# Side-chain requirements for a minibinder against an IS66 family transposase

A protein surface that mixes exposed hydrocarbon with acidic and basic groups poses a double problem: a binder must cover the nonpolar patches while replacing the water it strips from the polar ones. The site considered here, built from strands and flanking helices of a Bacteroidales IS66 family transposase, is such a surface. All structures and binding outcomes below come from computation, not measurement.

Target sequence: MNEAKRNAQPVIDKIKEYIKSSAVVGFDESGLYCNKRLDWAWITQTVYYTLLFRADGRGSKVLADKFGDSLERMTAVTDRHSAYFALHFLNHQVCLAHLLRELQYLSELNTEQEWSGKVTCLFREAIHERNTNPNDVINKVSWIERLDNLLKQNIEGFGKKFITFKKGLVKCRDYIFNFLENPILD

Starting minibinder, 69 residues: SDPEEVARFFERNPDLYADLRRALREARAERPLDFGALRRRLEAIQRRHPVLGYLSPEQFQAAMSYLAS

Modelled complex:
Amino acid sequence: MNEAKRNAQPVIDKIKEYIKSSAVVGFDESGLYCNKRLDWAWITQTVYYTLLFRADGRGSKVLADKFGDSLERMTAVTDRHSAYFALHFLNHQVCLAHLLRELQYLSELNTEQEWSGKVTCLFREAIHERNTNPNDVINKVSWIERLDNLLKQNIEGFGKKFITFKKGLVKCRDYIFNFLENPILD
Amino acid sequence: SDPEEVARFFERNPDLYADLRRALREARAERPLDFGALRRRLEAIQRRHPVLGYLSPEQFQAAMSYLAS
Repeated sequence: MNEAKRNAQPVIDKIKEYIKSSAVVGFDESGLYCNKRLDWAWITQTVYYTLLFRADGRGSKVLADKFGDSLERMTAVTDRHSAYFALHFLNHQVCLAHLLRELQYLSELNTEQEWSGKVTCLFREAIHERNTNPNDVINKVSWIERLDNLLKQNIEGFGKKFITFKKGLVKCRDYIFNFLENPILD
Repeated sequence: SDPEEVARFFERNPDLYADLRRALREARAERPLDFGALRRRLEAIQRRHPVLGYLSPEQFQAAMSYLAS
């Protein structure tokens, strides 16, 4: 018995519309090489839907052109790529999973310091607080203060990648704990 | 784009089709949700299947629509 092939024509338009109407959307991008030309596979995700699309750049214009004014109604979850911060989302959360993977790398790179483990513990404690209080609006101010205390510590002797990571955390500090204030983020 | 062309593309590249379907399924099922997981899976798939880089933006979009079925 022949299995009928699905008509794919309207499906992607519907997935795009579902994503445009979603409250929480994750964004990421991956390099895509063909004959030494660098293009980008853009990744957009919700808990239910995924849209992958190709573009020739990784700038904020790609998302602005694709999603337009719908971006203003979204809570975006992203890494620390600068293009995301040039856009106007309703809310913006830096993905803790990305940060935790970077912190694990730092801990493996230099085992003679405790700073990356302390930052990891802070982020895991915040996730635990959300998980044990799934519907609460949790004030993020004390959590940001705890992060700031870690960011004040002298890490120059730990390695160049620690300095780069810390600079990135300083730049995005206001976007790390928003999930505590907004229970739909997790 | 032409759904018949997409079907033929995946028929000629069945391991790519299987890898992409698995990656999409696993990323959506992951709990807690890890928005970076699909990027890592896609990067691995691109290394195994360079043909993915030859698709035009329109062909790429048609292929992704086919996978959503």

Each mutant is compared with the parent sequence, meaning the best design up to that point. Swaps always refer to the binder.

## The central helices and their neighbors

The first mutant is R40G/L52R. Binder R40, in helix 3, lies against the like-charged target R101, and binder L52, in helix 4, grazes target L32 and R54. The prediction is a much worse binder. Neither new residue holds a steady contact, and binder G53 loses its backbone hydrogen bond to target R54. Any relief from charge repulsion may be outweighed by glycine's weak helix propensity or by the loss of the leucine.

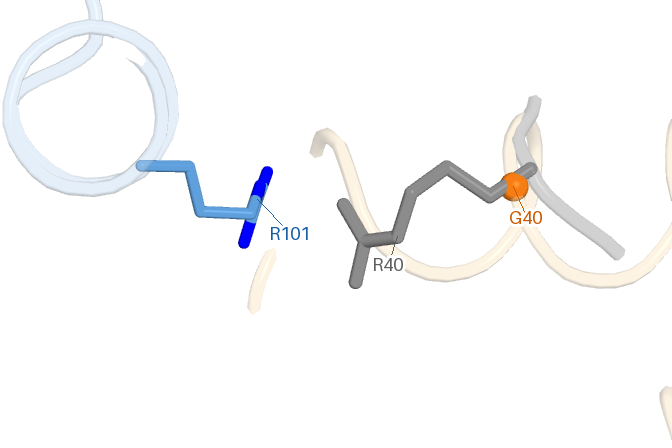
R40G is shown beside target R101, with the old side chain gray, the new one orange and target residues blue. Dashes in these pictures mark polar contacts in a single prediction; the text counts only contacts that most of the models share.

L52T/A68F replaces the same leucine and a helix 5 alanine that skims target I15. For this mutant, predicted association is strongly disfavored relative to the parent sequence. No reliable binding geometry emerges. Threonine suits helices poorly and phenylalanine needs far more room than alanine, so either could be responsible.

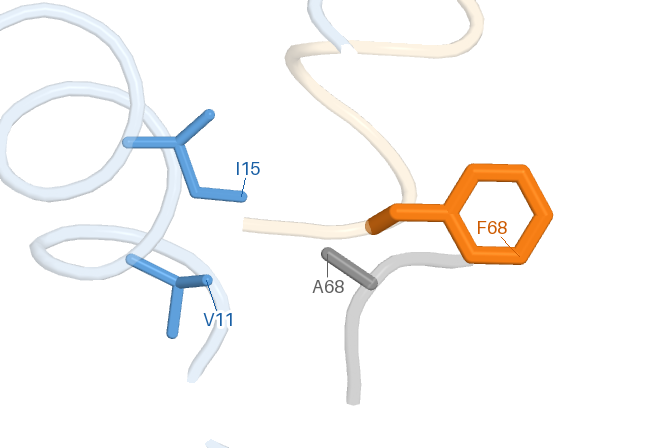
A68F is overlaid on the parent pose near target V11 and I15.

In L42A/L55D, binder L42 starts out resting on target I43, while the backbone of binder L55 hydrogen-bonds to target R54. The computed outcome is a large loss, with no dependable pose. Alanine probably leaves a nonpolar strand residue less well covered, and aspartate may disturb the loop that presents the backbone bond.

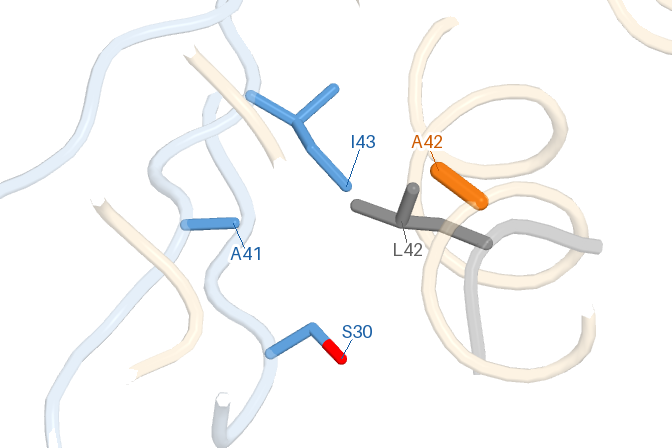
L42A is placed on the parent pose with target S30, A41 and I43.

## Loops and strand edges

L33M/F60Q alters a loop leucine touching target V47 and a helix 5 phenylalanine lying across target L52, F53 and R54. Introducing the pair is predicted to raise binding, and the mutant becomes the parent sequence. Binder M33 spans target Q45, T46 and V47, while binder Q60 meets target L32 and hydrogen-bonds to the backbone of target Y33.

Nearby contacts also rearrange. Binder G53 and L55 give up their bonds to target R54, and binder Y54 leaves target C34. In exchange, binder G53 pairs backbone to backbone with target N35, binder Q61 bonds to the target R54 backbone, and binder R28 reaches target Y48. Methionine's reach and glutamine's ability to satisfy an exposed backbone group are both plausible contributors, but they cannot be separated.

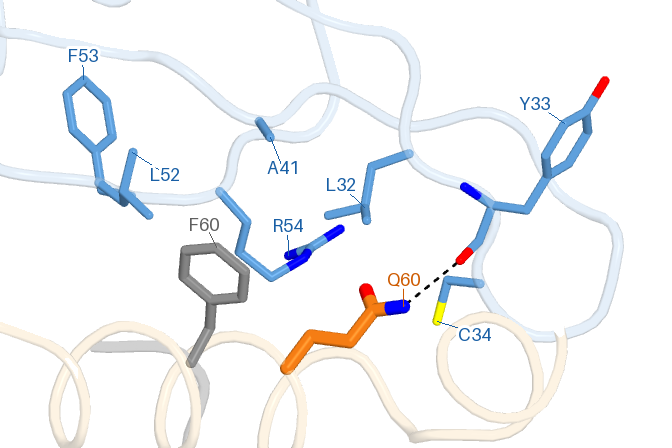
F60Q is shown among target L32, Y33, C34, A41, L52, F53 and R54.

F35Q/G36T changes binder F35, seated on target G26, Q45 and V77, and binder G36, which brushes target D28, C95, H98 and R101. Once both swaps are in the sequence, expected affinity is much lower. Binder Q35 touches target G26, F27, D28, V77, T78 and C95, and binder T36 meets target D28 and H98 and hydrogen-bonds to target R101. However, binder M33 loses target Q45 and V47, and binder L38 loses target Q45. The new polar contacts apparently fail to compensate for the nonpolar packing they displace.

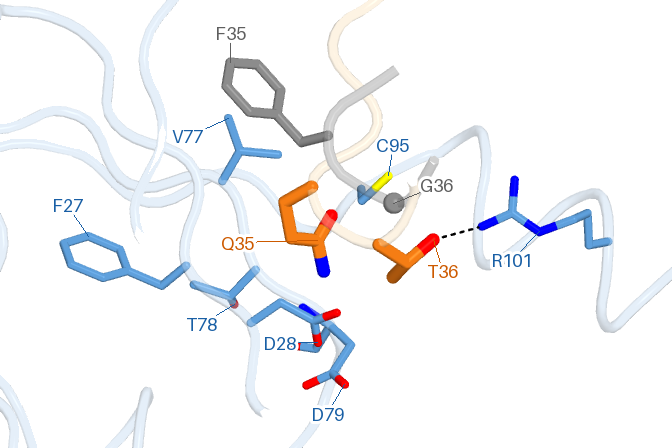
F35Q/G36T is shown with target F27, D28, V77, T78, D79, C95 and R101.

## Helix 5 and the periphery

S56Y/M64Y replaces a loop serine in glancing contact with target C34 and N35, and a methionine covering target A41, L52, F53 and R54. If both are applied, modelled binding stays about flat, and the parent sequence is retained. Binder Y56 leans on target N35, and binder Y64 keeps the methionine's partners except target R54. Gains at binder E43 and Q46 may offset lost packing at binder Q60 and Q61 and a lost Q46 hydrogen bond.

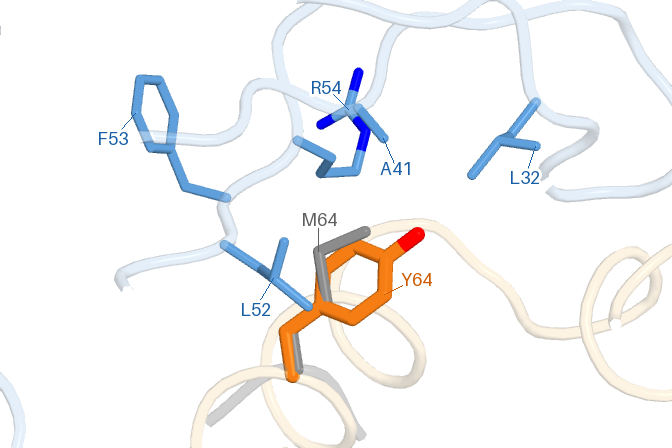
M64Y is shown against target L32, A41, L52, F53 and R54.

A7V/R31E involves a helix 1 alanine with no lasting target contact and a loop arginine that just reaches target V47. The prediction is essentially no change in binding, and neither swap is kept. Binder V7 grazes target R6, while binder E31 has no stable partner. Both positions seem peripheral enough to tolerate these substitutions.

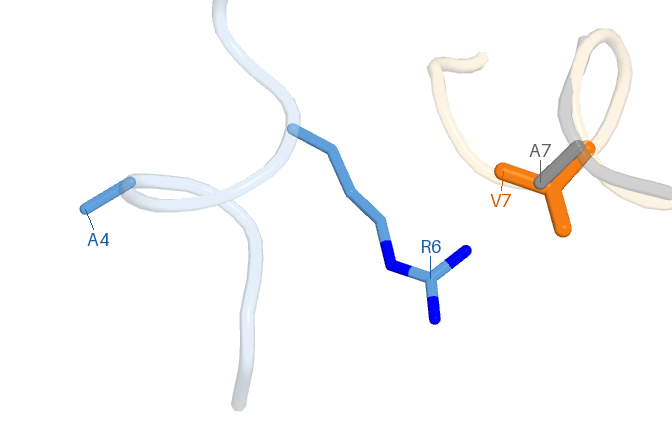
A7V is shown near target A4 and R6.

## The face of the target sheet

R28L/L52G removes a helix 2 arginine lying along target V47 and Y48, together with binder L52, now in slight contact with target Y33. Predicted association is heavily disfavored against the parent sequence, and the binder has no trustworthy placement. Arginine, threonine and glycine at binder position 52 have each accompanied a large loss. Its sparse target contacts do not explain this, so the leucine may support the binder's own fold, although the partner swaps remain suspects.

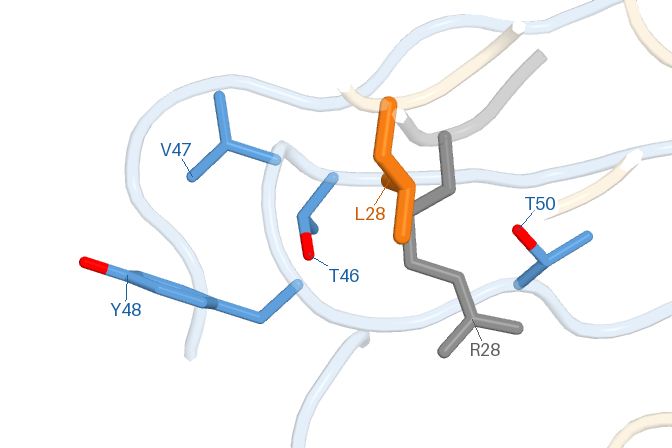
R28L is shown beside target T46, V47, Y48 and T50.

In L38E/G53A, the original leucine sits on target I43 and Q45, and the glycine makes the backbone bond to target N35. The computed effect on engagement is a severe loss, leaving the pose uncertain. Burying a carboxylate against isoleucine would be costly, and alanine may not accommodate the backbone shape that glycine allows.

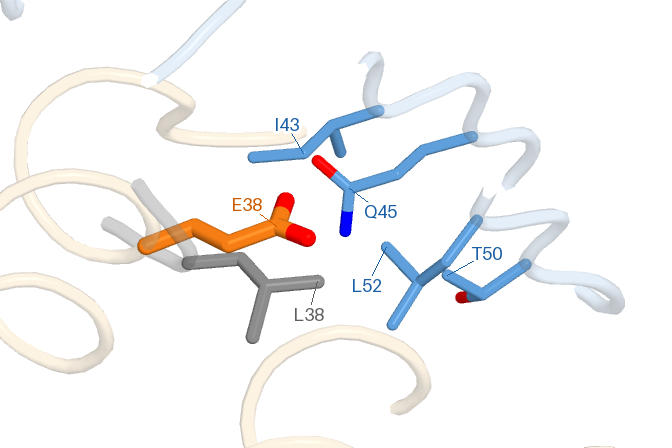
L38E is overlaid on the parent pose with target I43, Q45, T50 and L52.

R28I/L38Y revisits the binder arginine on target V47 and Y48 and the binder leucine on target I43 and Q45. Introducing these swaps is expected to lower binding sharply. No convincing complex is obtained. Tyrosine may be too bulky for the leucine's space, and isoleucine lacks arginine's reach.

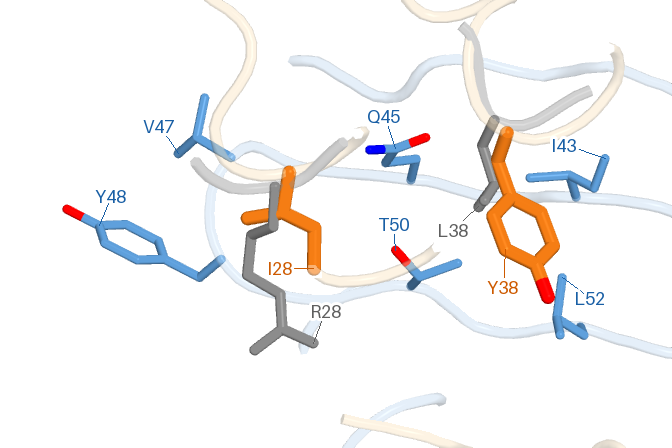
R28I/L38Y is shown with target I43, Q45, V47, Y48, T50 and L52.

R39W/S69R changes the binder's terminal serine, which has no steady contact, and binder R39, which lies along target D28, E29 and S30, forms salt bridges with target D28 and D79, and hydrogen-bonds to target H98. With both in place, predicted affinity is far lower and the binding mode is unresolved. The likelier cause is tryptophan, which cannot balance the paired carboxylates.

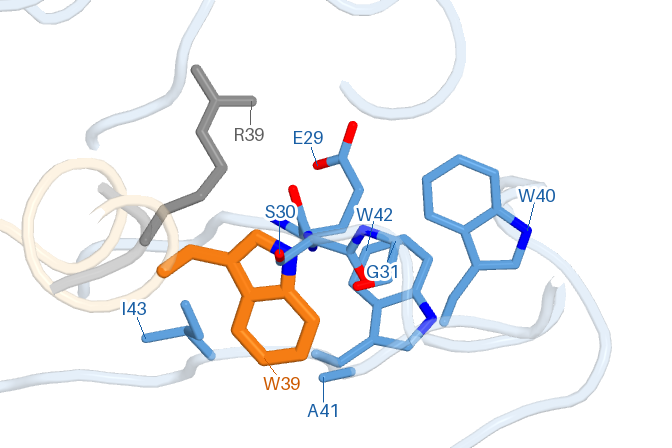
R39W is placed on the parent pose among target E29, S30, G31, W40, A41, W42 and I43.

L38S/P57R replaces the leucine on target I43 and Q45 and a helix 5 proline nestled against target C34 and R54. If the pair is applied, modelled binding drops steeply, and no credible pose remains. Serine offers little nonpolar surface, while the new arginine could bring positive charge close to target R54.

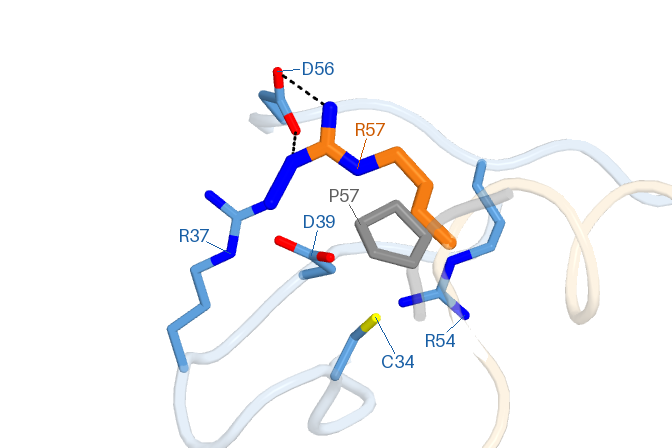
P57R is shown with target C34, R37, D39, R54 and D56.

## Flanking helices and the approach to the sheet

P3L/R40Q changes a helix 1 proline that skims target K5 and R6, and the binder arginine adjoining target R101. The prediction is a better binder, which becomes the parent sequence. Binder L3 only brushes target K5 and A8, binder Q40 still packs against target R101, and binder Q60 gains a hydrogen bond to target R54. Glutamine plausibly removes repulsion while preserving the contact and helix propensity that glycine lacks, although P3L may contribute.

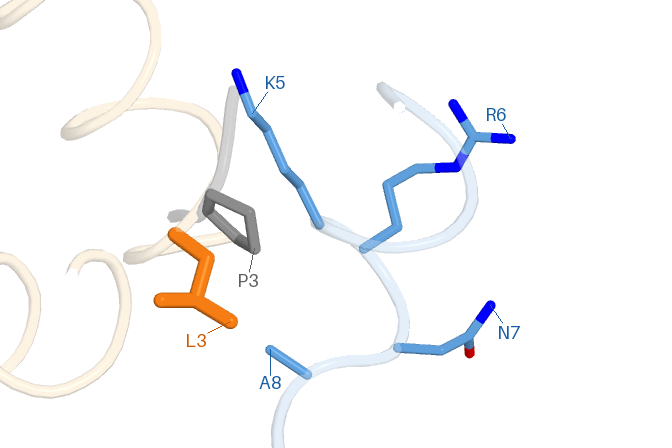
P3L is shown near target K5, R6, N7 and A8.

F35L/S65E alters the phenylalanine on target G26, Q45 and V77 and a helix 5 serine touching target I12. Predicted association is disfavored relative to the parent sequence. Binder E65 still meets target I12, and binder L35 contacts target G26, F27, D28 and Q45 but not V77. Binder L24 gains target L52, whereas binder R31 and M33 lose target V47 and binder L38 loses target Q45. As with F35Q, neighboring contacts loosen, suggesting that the ring helps seat this loop.

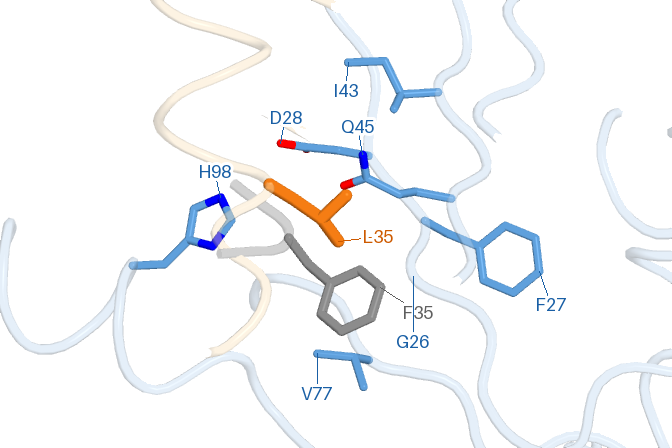
F35L is shown among target G26, F27, D28, I43, Q45, V77 and H98.

In R31P/L38F, the original arginine now hydrogen-bonds to the target V47 backbone, and the leucine again covers target I43 and Q45. The computed outcome is a large loss, without a well-defined complex. Proline cannot donate that bond and constrains the loop, while phenylalanine may fit poorly despite being nonpolar.

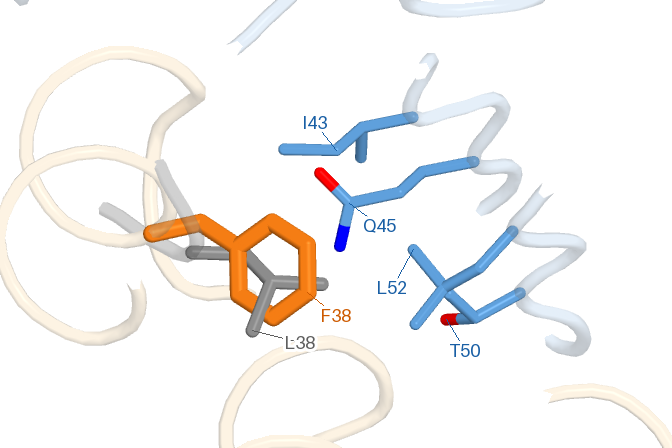
L38F is overlaid on the parent pose with target I43, Q45, T50 and L52.

## The assembled interface

The best design carries P3L/L33M/R40Q/F60Q. It is predicted to bind far better than the starting minibinder, with a confidently modelled interface.

Final sequence: SDLEEVARFFERNPDLYADLRRALREARAERPMDFGALRQRLEAIQRRHPVLGYLSPEQQQAAMSYLAS

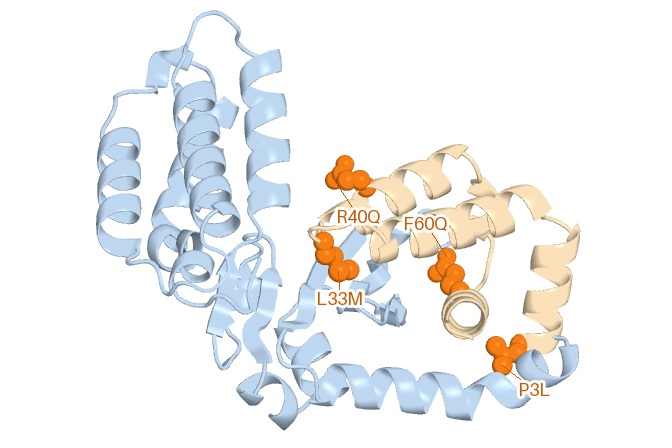
The whole complex is shown with the target pale blue, the binder pale orange and side chains that differ from the start as orange spheres.

The predictions favor well-fitted nonpolar side chains over the target's strands: binder F35 on target G26, Q45 and V77, binder L38 and L42 on target I43, and binder M64 on target A41, L52 and F53, where tyrosine also appears tolerated. Binder M33 and R28 extend this coverage to the target loop holding V47 and Y48. Around that core, they favor binder R39 at target D28 and D79, acidic binder D34 and neutral Q40 beside target R101, and hydrogen bonds from binder G53, Q60 and Q61 to target N35, Y33 and R54.

They disfavor losing the ring at binder position 35 or the charge at 39, placing charged, small polar or aromatic residues at 38, and replacing binder L52 despite its slight target contact. Because every mutant carries two swaps, these preferences remain inferences, firmest where several substitutions at one position agree.